# Mutating a nanobody against a DUF1643 domain-containing protein

The starting design is a 117-residue nanobody that sits against the loops of a DUF1643 domain-containing protein, using its three CDR loops and part of its framework.

Target sequence: MSAVLSECGLYRYRLERSVNLGRPFEPRSVAFIGVNPSTADAVSDDPTIRKMVGFARQWGYSRILVGNLFAYRAADVRELRRVYLDPFGAGTLFETESVYLLDILQEAELLVPCWGDRKKLPRVLRERVIDVLSMLRQQLKPVCHLGLTAGGDPKHPLYLPYSTELQLWE

Starting nanobody: QVQLVESGGGLVQAGDSLRLSCAASGRTSSIVRMGWFRQAPGKERERVASIVLVITEPDYADSVKGRFTISRDNAKRTLYLQMNTLKPEDTAVYYCAAEDQDGNYYWGQGTQVTVSS

Modelled complex:
């Protein structure tokens, strides 16, 4: 169980959680890519992380890696506009976040985007979805989802039943 | 609860091919991983190939990459190992293994593969 945060604590670049599987088989990791970390996820009672662990167990993965479109920790995605469009701080944020996200995508054997409907993001930030989709396509490994929204975005896992089918995204 | 039965082993010459089968029965709906392991005399059991059942991307030990292919037939609930270009060092008892979502694991009884030079 670990997380990688910025020195100021406002950004979470990566989260890992173990799933009790893997013997006698070798460990395997699944990456989930959400929208941004919540401010309440420093402790073990984050419902989204527990749901991701439950899905990974069902699929036979022994570890989850969690990345996001945006690393900034916020309960409300509307705060992302202030942070990522600030002219004094925004220019290098995506470069740093993309380095960490790329490492997650390269490390995991299965990639599961789950950021939900991009229309919930400020319009000017929706281009990040296109950038991350490009990163996913470049990995040459399975990319799956738990269903698509009407707009074609991968659904967030929190309120999906565990009976939800994992689907290959082509 | 889950039974695994291997078949297809035998005595072959170097360069030959063999196909192993593993039939799964019982409470198979909770199985999440399956694979092949082998144990040569005087050595520890080693993983040969494995597959996560929710996707089709297999993983192989380096010593068998390019020569062995793991596959399955969902309708028959059967796992296969196609072994091509066999070498004397592939001589071992081959075991089918499965793991369920609760972390329980199951082994077959094994099938002997002997590769003569």
């Amino acid at each position: 169980m670990s997380a990688v945060l910025s020195e100021c604590g406002l950004y979470r670049y990566r989260l890992e959680r173990s799933v009790n599987l893997g013997r006698p088989f070798e460990p395997r990791s699944v990456a989930f890519i959400g929208v941004n970390p919540s401010t309440a996820d420093a402790v073990s009672d984050d419902p989204t992380i527990r749901k991701m662990v439950g899905f990974a167990r069902q699929w036979g993965y022994s570890r989850i890696l969690v990345g996001n479109l945006f690393a900034y920790r916020a309960a409300d995605v509307r705060e992302l506009r202030r942070v990522y469009l600030d002219p004094f701080g925004a220019g290098t944020l995506f470069e740093t976040e993309s380095v960490y996200l790329l490492d997650i995508l390269q490390e995991a054997e299965l990639l599961v985007p789950c950021w939900g409907d991009r229309k919930k993001l400020p319009r000017v930030l929706r281009e990040r979805v296109i950038d991350v989709l490009s990163m996913l396509r470049q990995q040459l490994k399975p990319v799956c989802h738990l269903g698509l929204t009407a707009g074609g975005d991968p659904k967030h896992p929190l309120y999906l039943p565990y009976s939800t089918e994992l689907q290959l995204w082509e | 609860q889950v039974q695994l039965v291997e078949s297809g082993g035998g005595l072959v010459q170097a360069g030959d091919s063999l196909r192993l089968s593993c039939a799964a029965s019982g409470r198979t709906s909770s199985i999440v991983r399956m694979g092949w392991f082998r144990q040569a005399p005087g050595k520890e059991r080693e993983r040969v190939a494995s597959i996560v059942l929710v996707i089709t991307e297999p993983d192989y030990a380096d010593s068998v990459k390019g020569r062995f292919t793991i596959s399955r037939d969902n309708a028959k609930r059967t796992l296969y190992l196609q072994m091509n270009t066999l070498k004397p060092e592939d001589t071992a008892v081959y075991y089918c293994a499965a793991e369920d979502q609760d972390g329980n694991y199951y082994w077959g009884q094994g099938t002997q593969v002997t590769v003569s030079s």

Numbering runs sequentially along each chain, with no antibody scheme. The structures and outcomes here all come from prediction, and nothing has been measured.

The target's P24 and F25 nestle against the nanobody's F37, with CDR3 alongside. In CDR1, the nanobody's R33 lies over target F25 and G60 and hydrogen-bonds to the backbone of E26. CDR2 spreads across target R28, W59, Y61, P142 and L166. Each candidate mutates the running best and is compared with it.

## I51F and P58A

With I to F at position 51 and P to A at position 58, the candidate scores below the starting design. Both are in CDR2, where only the proline even grazes the target, at R28. Farther away, the nanobody's E99 loses its contact with target L21 and its bond to the G22 backbone, so the harm may be indirect.

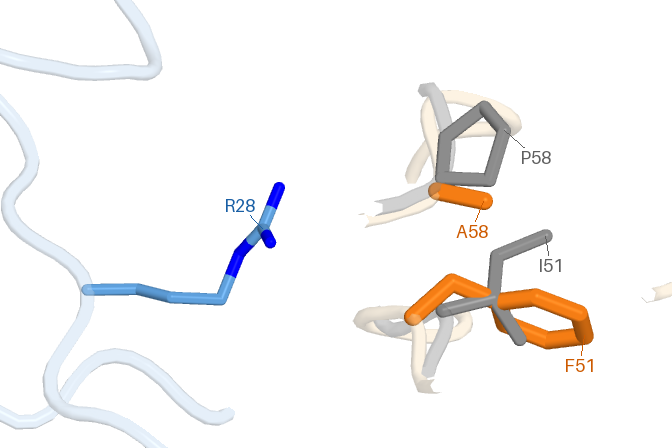
I51F and P58A near target R28, with old side chains in gray, new ones in orange and target residues in blue. In every panel, a dashed line is a polar contact in that particular model; the text goes by what most predictions agree on, which may be fewer bonds.

## A98W and Y105D

The modelled interface deteriorates with A to W at position 98 and Y to D at position 105, both in CDR3. The nanobody adopts a different pose, with the tryptophan against target P87 and F88, while position 105 loses P24. The bulky ring may not fit where alanine brushed target F25.

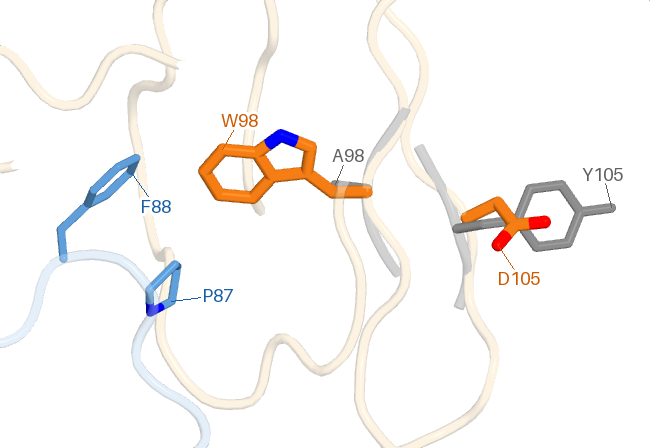
A98W and Y105D with target P87 and F88, the old binder laid onto the new pose.

## E99Y and Y105R

Changing E to Y at position 99 and Y to R at position 105 is predicted to be very harmful. The nanobody can no longer be placed reliably. The glutamate touched target L21 and F25 and bonded to the G22 backbone, while the old tyrosine covered P24, so both mutations disturb CDR3's hold on one loop.

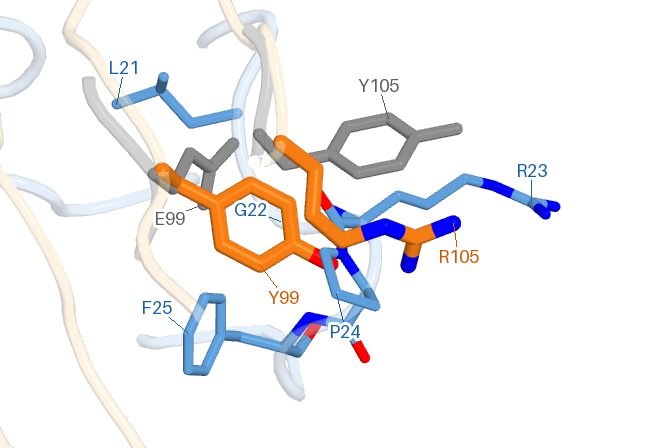
E99Y and Y105R laid onto the earlier pose, beside target L21 through F25.

## V32T and Y105L

V to T at position 32, paired with Y to L at position 105, scores above the starting design and becomes the running best. Threonine keeps valine's branched shape but adds a hydroxyl, and it touches target W59 as well as G60. Leucine reaches target F25 in addition to P24, and the nanobody's R33 now rests against target R28. Either mutation could be responsible.

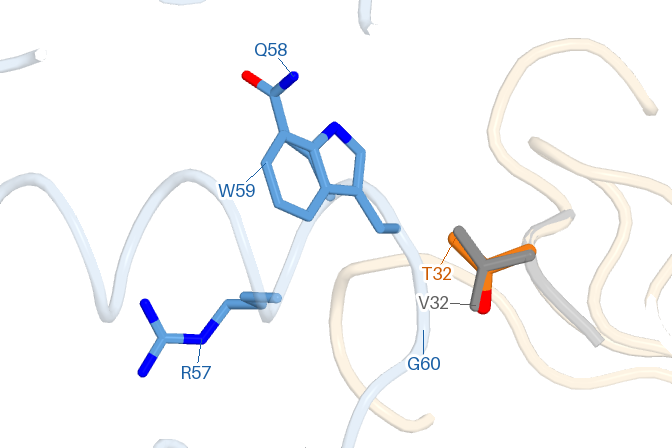
V32T beside target R57, Q58, W59 and G60.

## R33V and G103D

Computed binding goes down sharply with R to V at position 33 and G to D at position 103, and no dependable pose emerges. Valine is too short to span target F25, R28 and G60 as arginine did, and its side chain cannot bond to the E26 backbone. That loss is a plausible cause, since the CDR3 glycine only skimmed target L21.

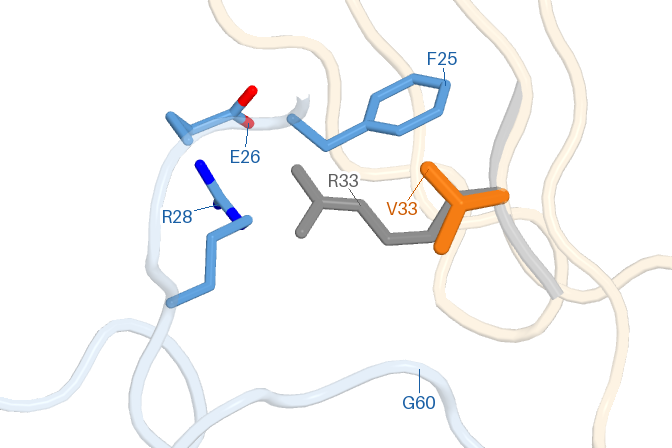
R33V laid onto the earlier pose, with target F25, E26, R28 and G60.

## E99N and G103D

Combining E to N at position 99 with G to D at position 103 improves the modelled interface, and both mutations are carried forward. Aspartate settles against target N20 and L21 and hydrogen-bonds to the backbone of L21 and G22. Asparagine gives up glutamate's bond to G22 but stays against G22 and F25.

A carboxylate suits exposed backbone NH groups, and neutralizing position 99 may spare it a repulsive neighbor. The gain comes despite the nanobody's A97 and L105 slipping off target F25.

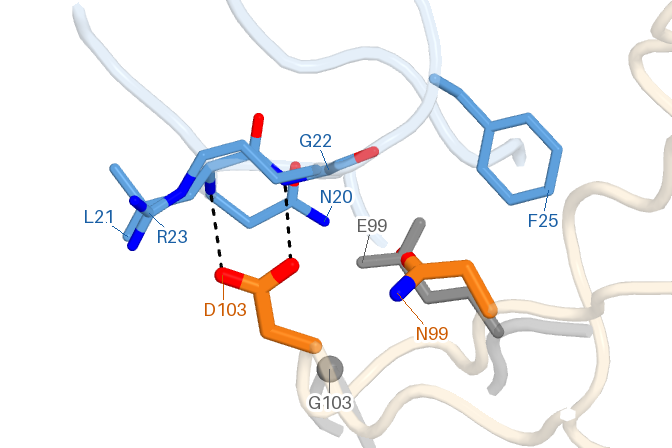
E99N and G103D beside target N20, L21, G22, R23 and F25.

## T32N and M34T

This candidate, T to N at position 32 with M to T at position 34, scores far below the running best. Asparagine bonds to the target's R57 backbone but leaves W59, while position 34 still only grazes F25. CDR2 gains contacts, yet the nanobody's D103 loses its bond to target G22. The new CDR1 bond may come at the cost of fit elsewhere.

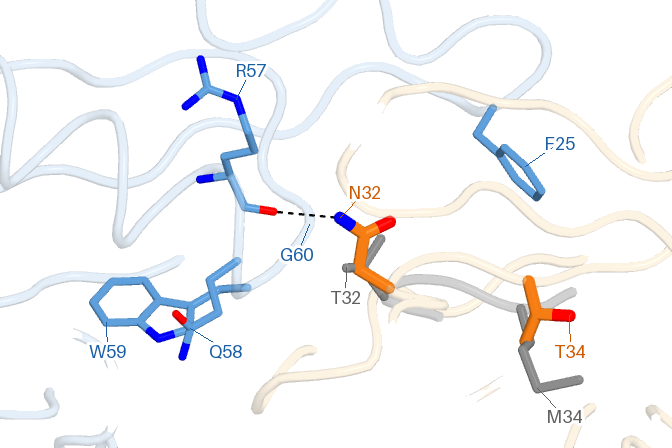
T32N and M34T with target F25 and R57 through G60.

## G35W and D103S

G to W at position 35 and D to S at position 103 are predicted to be very harmful together, leaving the pose uncertain. The glycine lies just beside target F25, where a tryptophan may have no room. Serine, meanwhile, lacks the charge and reach that aspartate brought to the backbone of target L21 and G22.

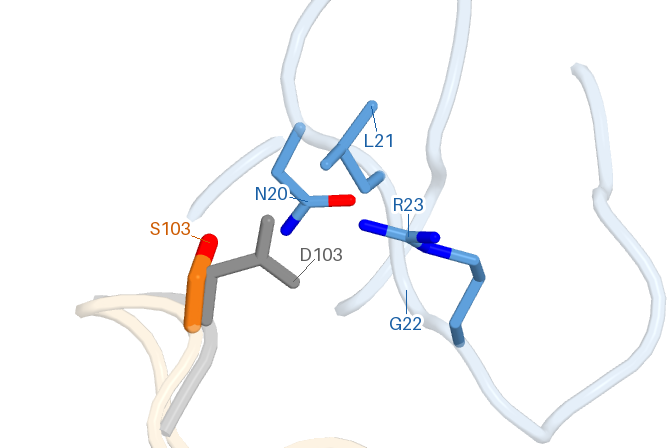
D103S laid onto the earlier pose, beside target N20 through R23.

## T32Q and V54I

The modelled interface deteriorates badly with T to Q at position 32 and V to I at position 54. Glutamine keeps target W59 and G60 and adds bonds to the backbone of R57 and Q58. However, isoleucine loses valine's contact with target L166, and the nanobody's R33 comes off G60. The larger side chains may be upsetting a close fit.

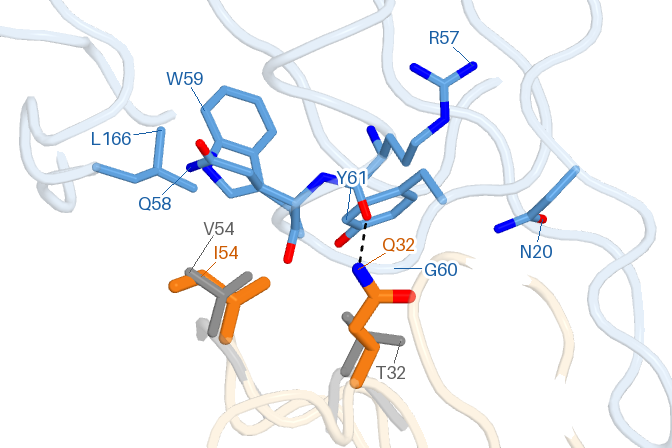
T32Q and V54I with target R57 through Y61 and L166.

## E57H and Q101Y

With E to H at position 57 and Q to Y at position 101, computed binding goes down steeply. Histidine meets target E109, whereas glutamate brushed R28 and P142. Tyrosine stays against target R57 and adds a bond through its own backbone. The nanobody's D103, though, loses its bonds to target L21 and G22, which probably outweighs the gains.

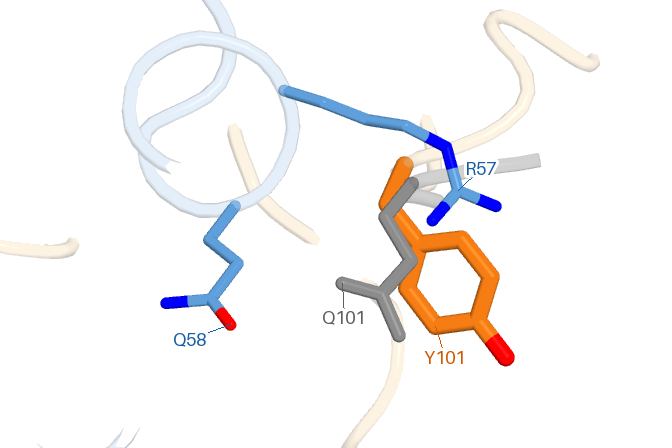
Q101Y beside target R57 and Q58.

## R33S and G35N

Mutating R to S at position 33 and G to N at position 35 scores far below the running best, with no trustworthy placement. As with valine, a short side chain cannot reproduce arginine's reach across target F25, R28 and G60. Asparagine also adds polar bulk next to the F25 ring, so either could be at fault.

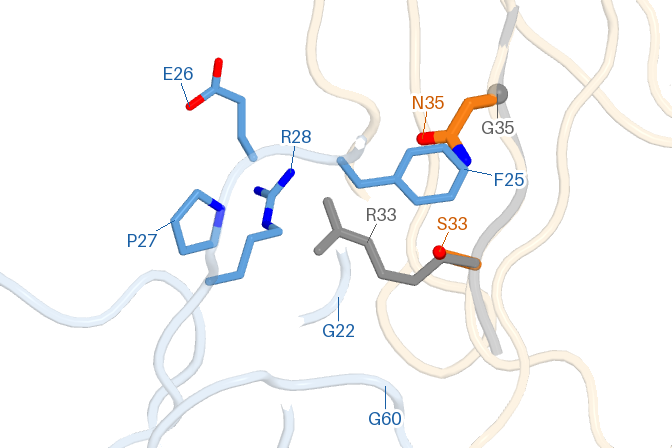
R33S and G35N laid onto the earlier pose, with target G22, F25 through R28, and G60.

## E57K and P58T

E to K at position 57 plus P to T at position 58 is predicted to do severe harm, and the pose becomes unreliable. The proline has no lasting target contact, and the glutamate only skims target R28 and P142. Still, lysine puts a positive charge near that arginine, which may repel it.

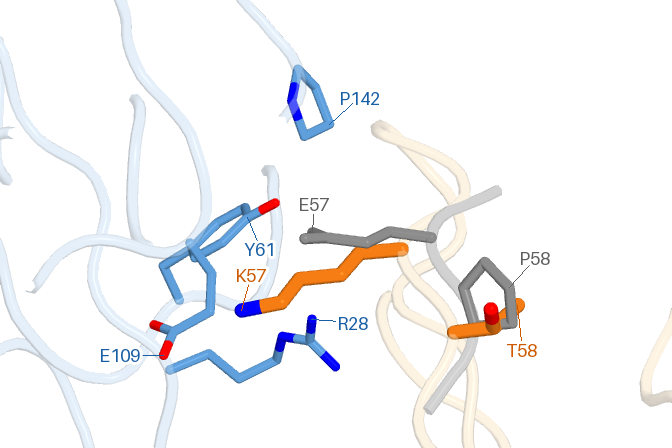
E57K and P58T laid onto the earlier pose, near target R28, Y61, E109 and P142.

## P58A and L105Y

The modelled interface improves with P to A at position 58 and L to Y at position 105, making this the running best. Alanine, like proline, stays clear of the target, and the restored tyrosine touches R23 and P24 just as leucine did. Elsewhere, the nanobody's A97 closes onto target P24 and F25, and its Q101 moves from target R57 to Q58. A subtle resettling may explain the gain, though neither mutation is isolated.

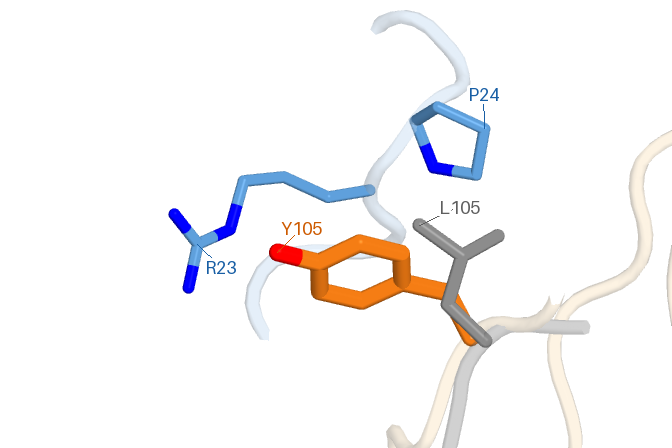
L105Y beside target R23 and P24.

## T56S and Y105D

T to S at position 56 with Y to D at position 105 is predicted to be harmless, scoring level with the running best, which stays in place. Position 56 is off the interface either way. Aspartate only grazes target R23 and P24, and the nanobody's A97 loses F25. The tyrosine ring therefore looks dispensable here, which points toward A98W as the trouble in the earlier pairing with Y105D.

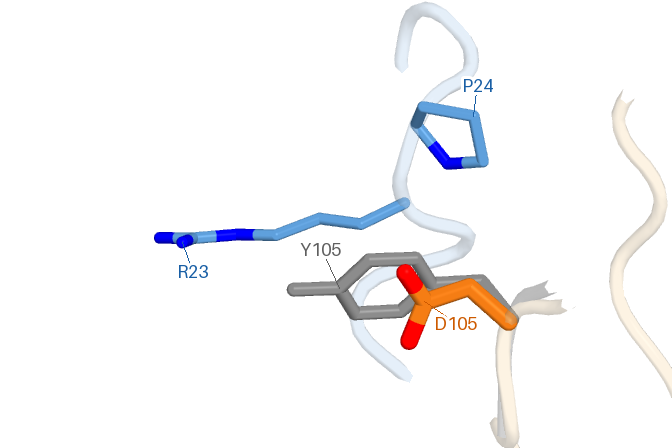
Y105D beside target R23 and P24.

## S50G and D103L

Computed binding goes down heavily with S to G at position 50 and D to L at position 103, and the nanobody finds no convincing pose. Glycine removes a small side chain that touched target F25. Leucine resembles aspartate in shape but cannot accept hydrogen bonds from the backbone of target L21 and G22.

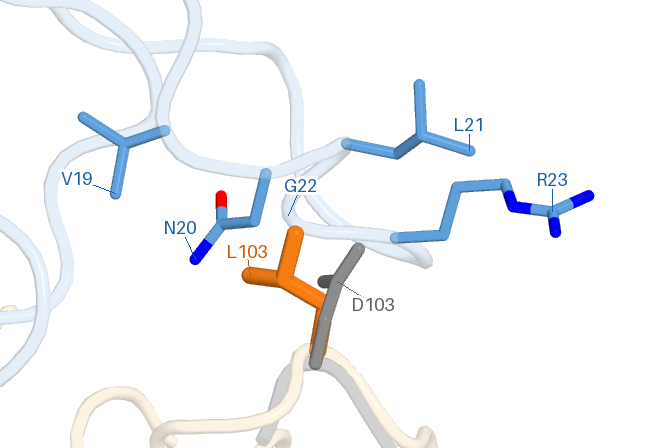
D103L laid onto the earlier pose, beside target V19 through R23.

## G35Y and N99V

A candidate carrying G to Y at position 35 and N to V at position 99 scores far below the running best and cannot be positioned with confidence. Tyrosine again puts bulk beside target F25. Valine lacks the amide with which asparagine, by this stage, bonds to the target's R23 backbone.

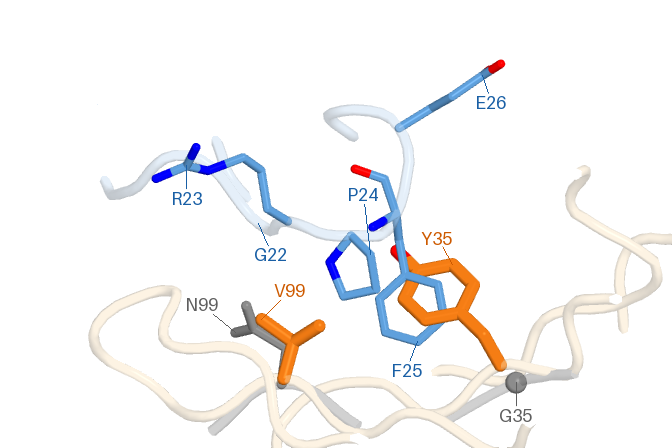
N99V and G35Y laid onto the earlier pose, with target G22 through E26.

## T32W and I55L

Swapping T to W at position 32 and I to L at position 55 makes the modelled interface deteriorate drastically, leaving its geometry in doubt. Tryptophan may be too large for threonine's spot against target W59 and G60. Leucine is a milder change, but its different branching could spoil isoleucine's fit against target P142 and L166.

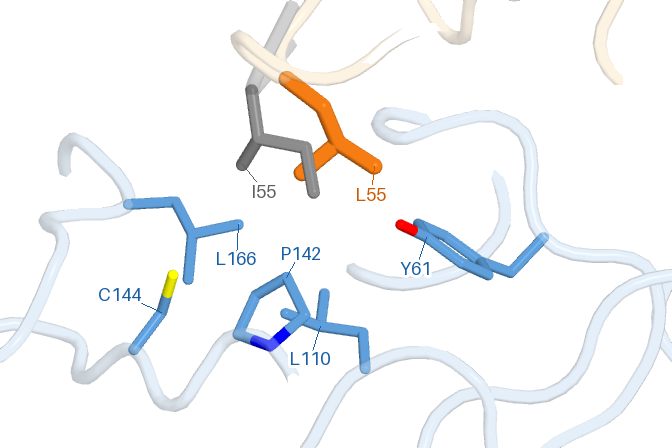
I55L laid onto the earlier pose, among target Y61, L110, P142, C144 and L166.

## V52W and E57Y

V to W at position 52 alongside E to Y at position 57 is predicted to be very harmful, and no credible pose results. In the running best, the valine rests on target Y61 and the glutamate forms a salt bridge with target R28. Two large rings remove that charge pairing and probably crowd CDR2.

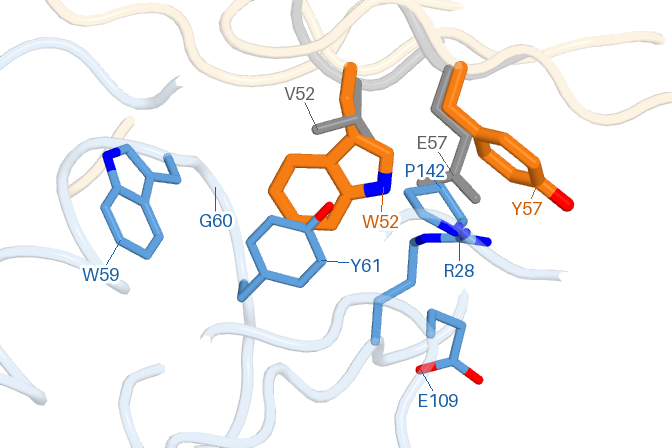
E57Y and V52W laid onto the earlier pose, near target R28, W59, G60, Y61, E109 and P142.

## The final design and what this target wants

The best design overall carries V32T, P58A, E99N and G103D, with position 105 back to tyrosine. It scores far above the start, and its interface is predicted with confidence.

Final nanobody: QVQLVESGGGLVQAGDSLRLSCAASGRTSSITRMGWFRQAPGKERERVASIVLVITEADYADSVKGRFTISRDNAKRTLYLQMNTLKPEDTAVYYCAANDQDDNYYWGQGTQVTVSS

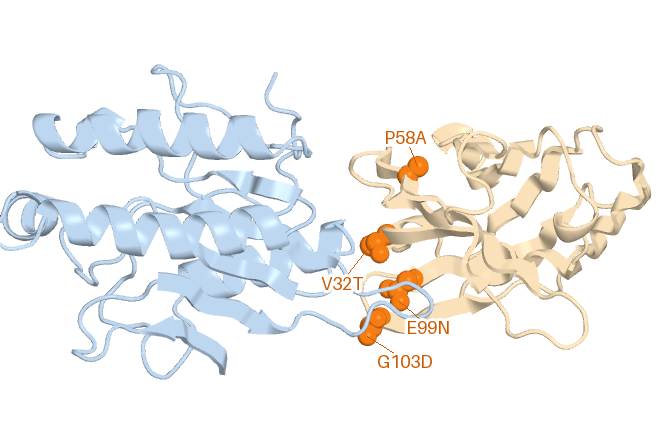
The final complex, with the target in pale blue, the nanobody in pale orange and side chains that differ from the start as orange spheres.

Because the mutations come in pairs, preferences at single positions are inferences. The predictions favor a close fit around target P24 and F25, supplied by the nanobody's F37, S50, A97 and W107, with glycine kept at position 35. They also favor polar side chains that meet the backbone of this target loop: aspartate at 103 for L21 and G22, asparagine at 99 for R23, and a long arginine at 33 for E26.

Elsewhere, the predictions prefer a compact threonine at 32 against target W59 and G60, and an acid at 57 facing R28. The branched hydrophobic residues V52, V54 and I55 suit the patch formed by target W59, Y61, P142 and L166. Position 105 is more forgiving, accommodating tyrosine, leucine or aspartate in the right background.

The changes to avoid, by these predictions, are shortening R33, replacing D103, putting a positive charge at 57, and adding large rings at 32, 35, 52, 98 or 99. Even a new hydrogen bond tends to be a poor trade when existing contacts loosen to make room for it.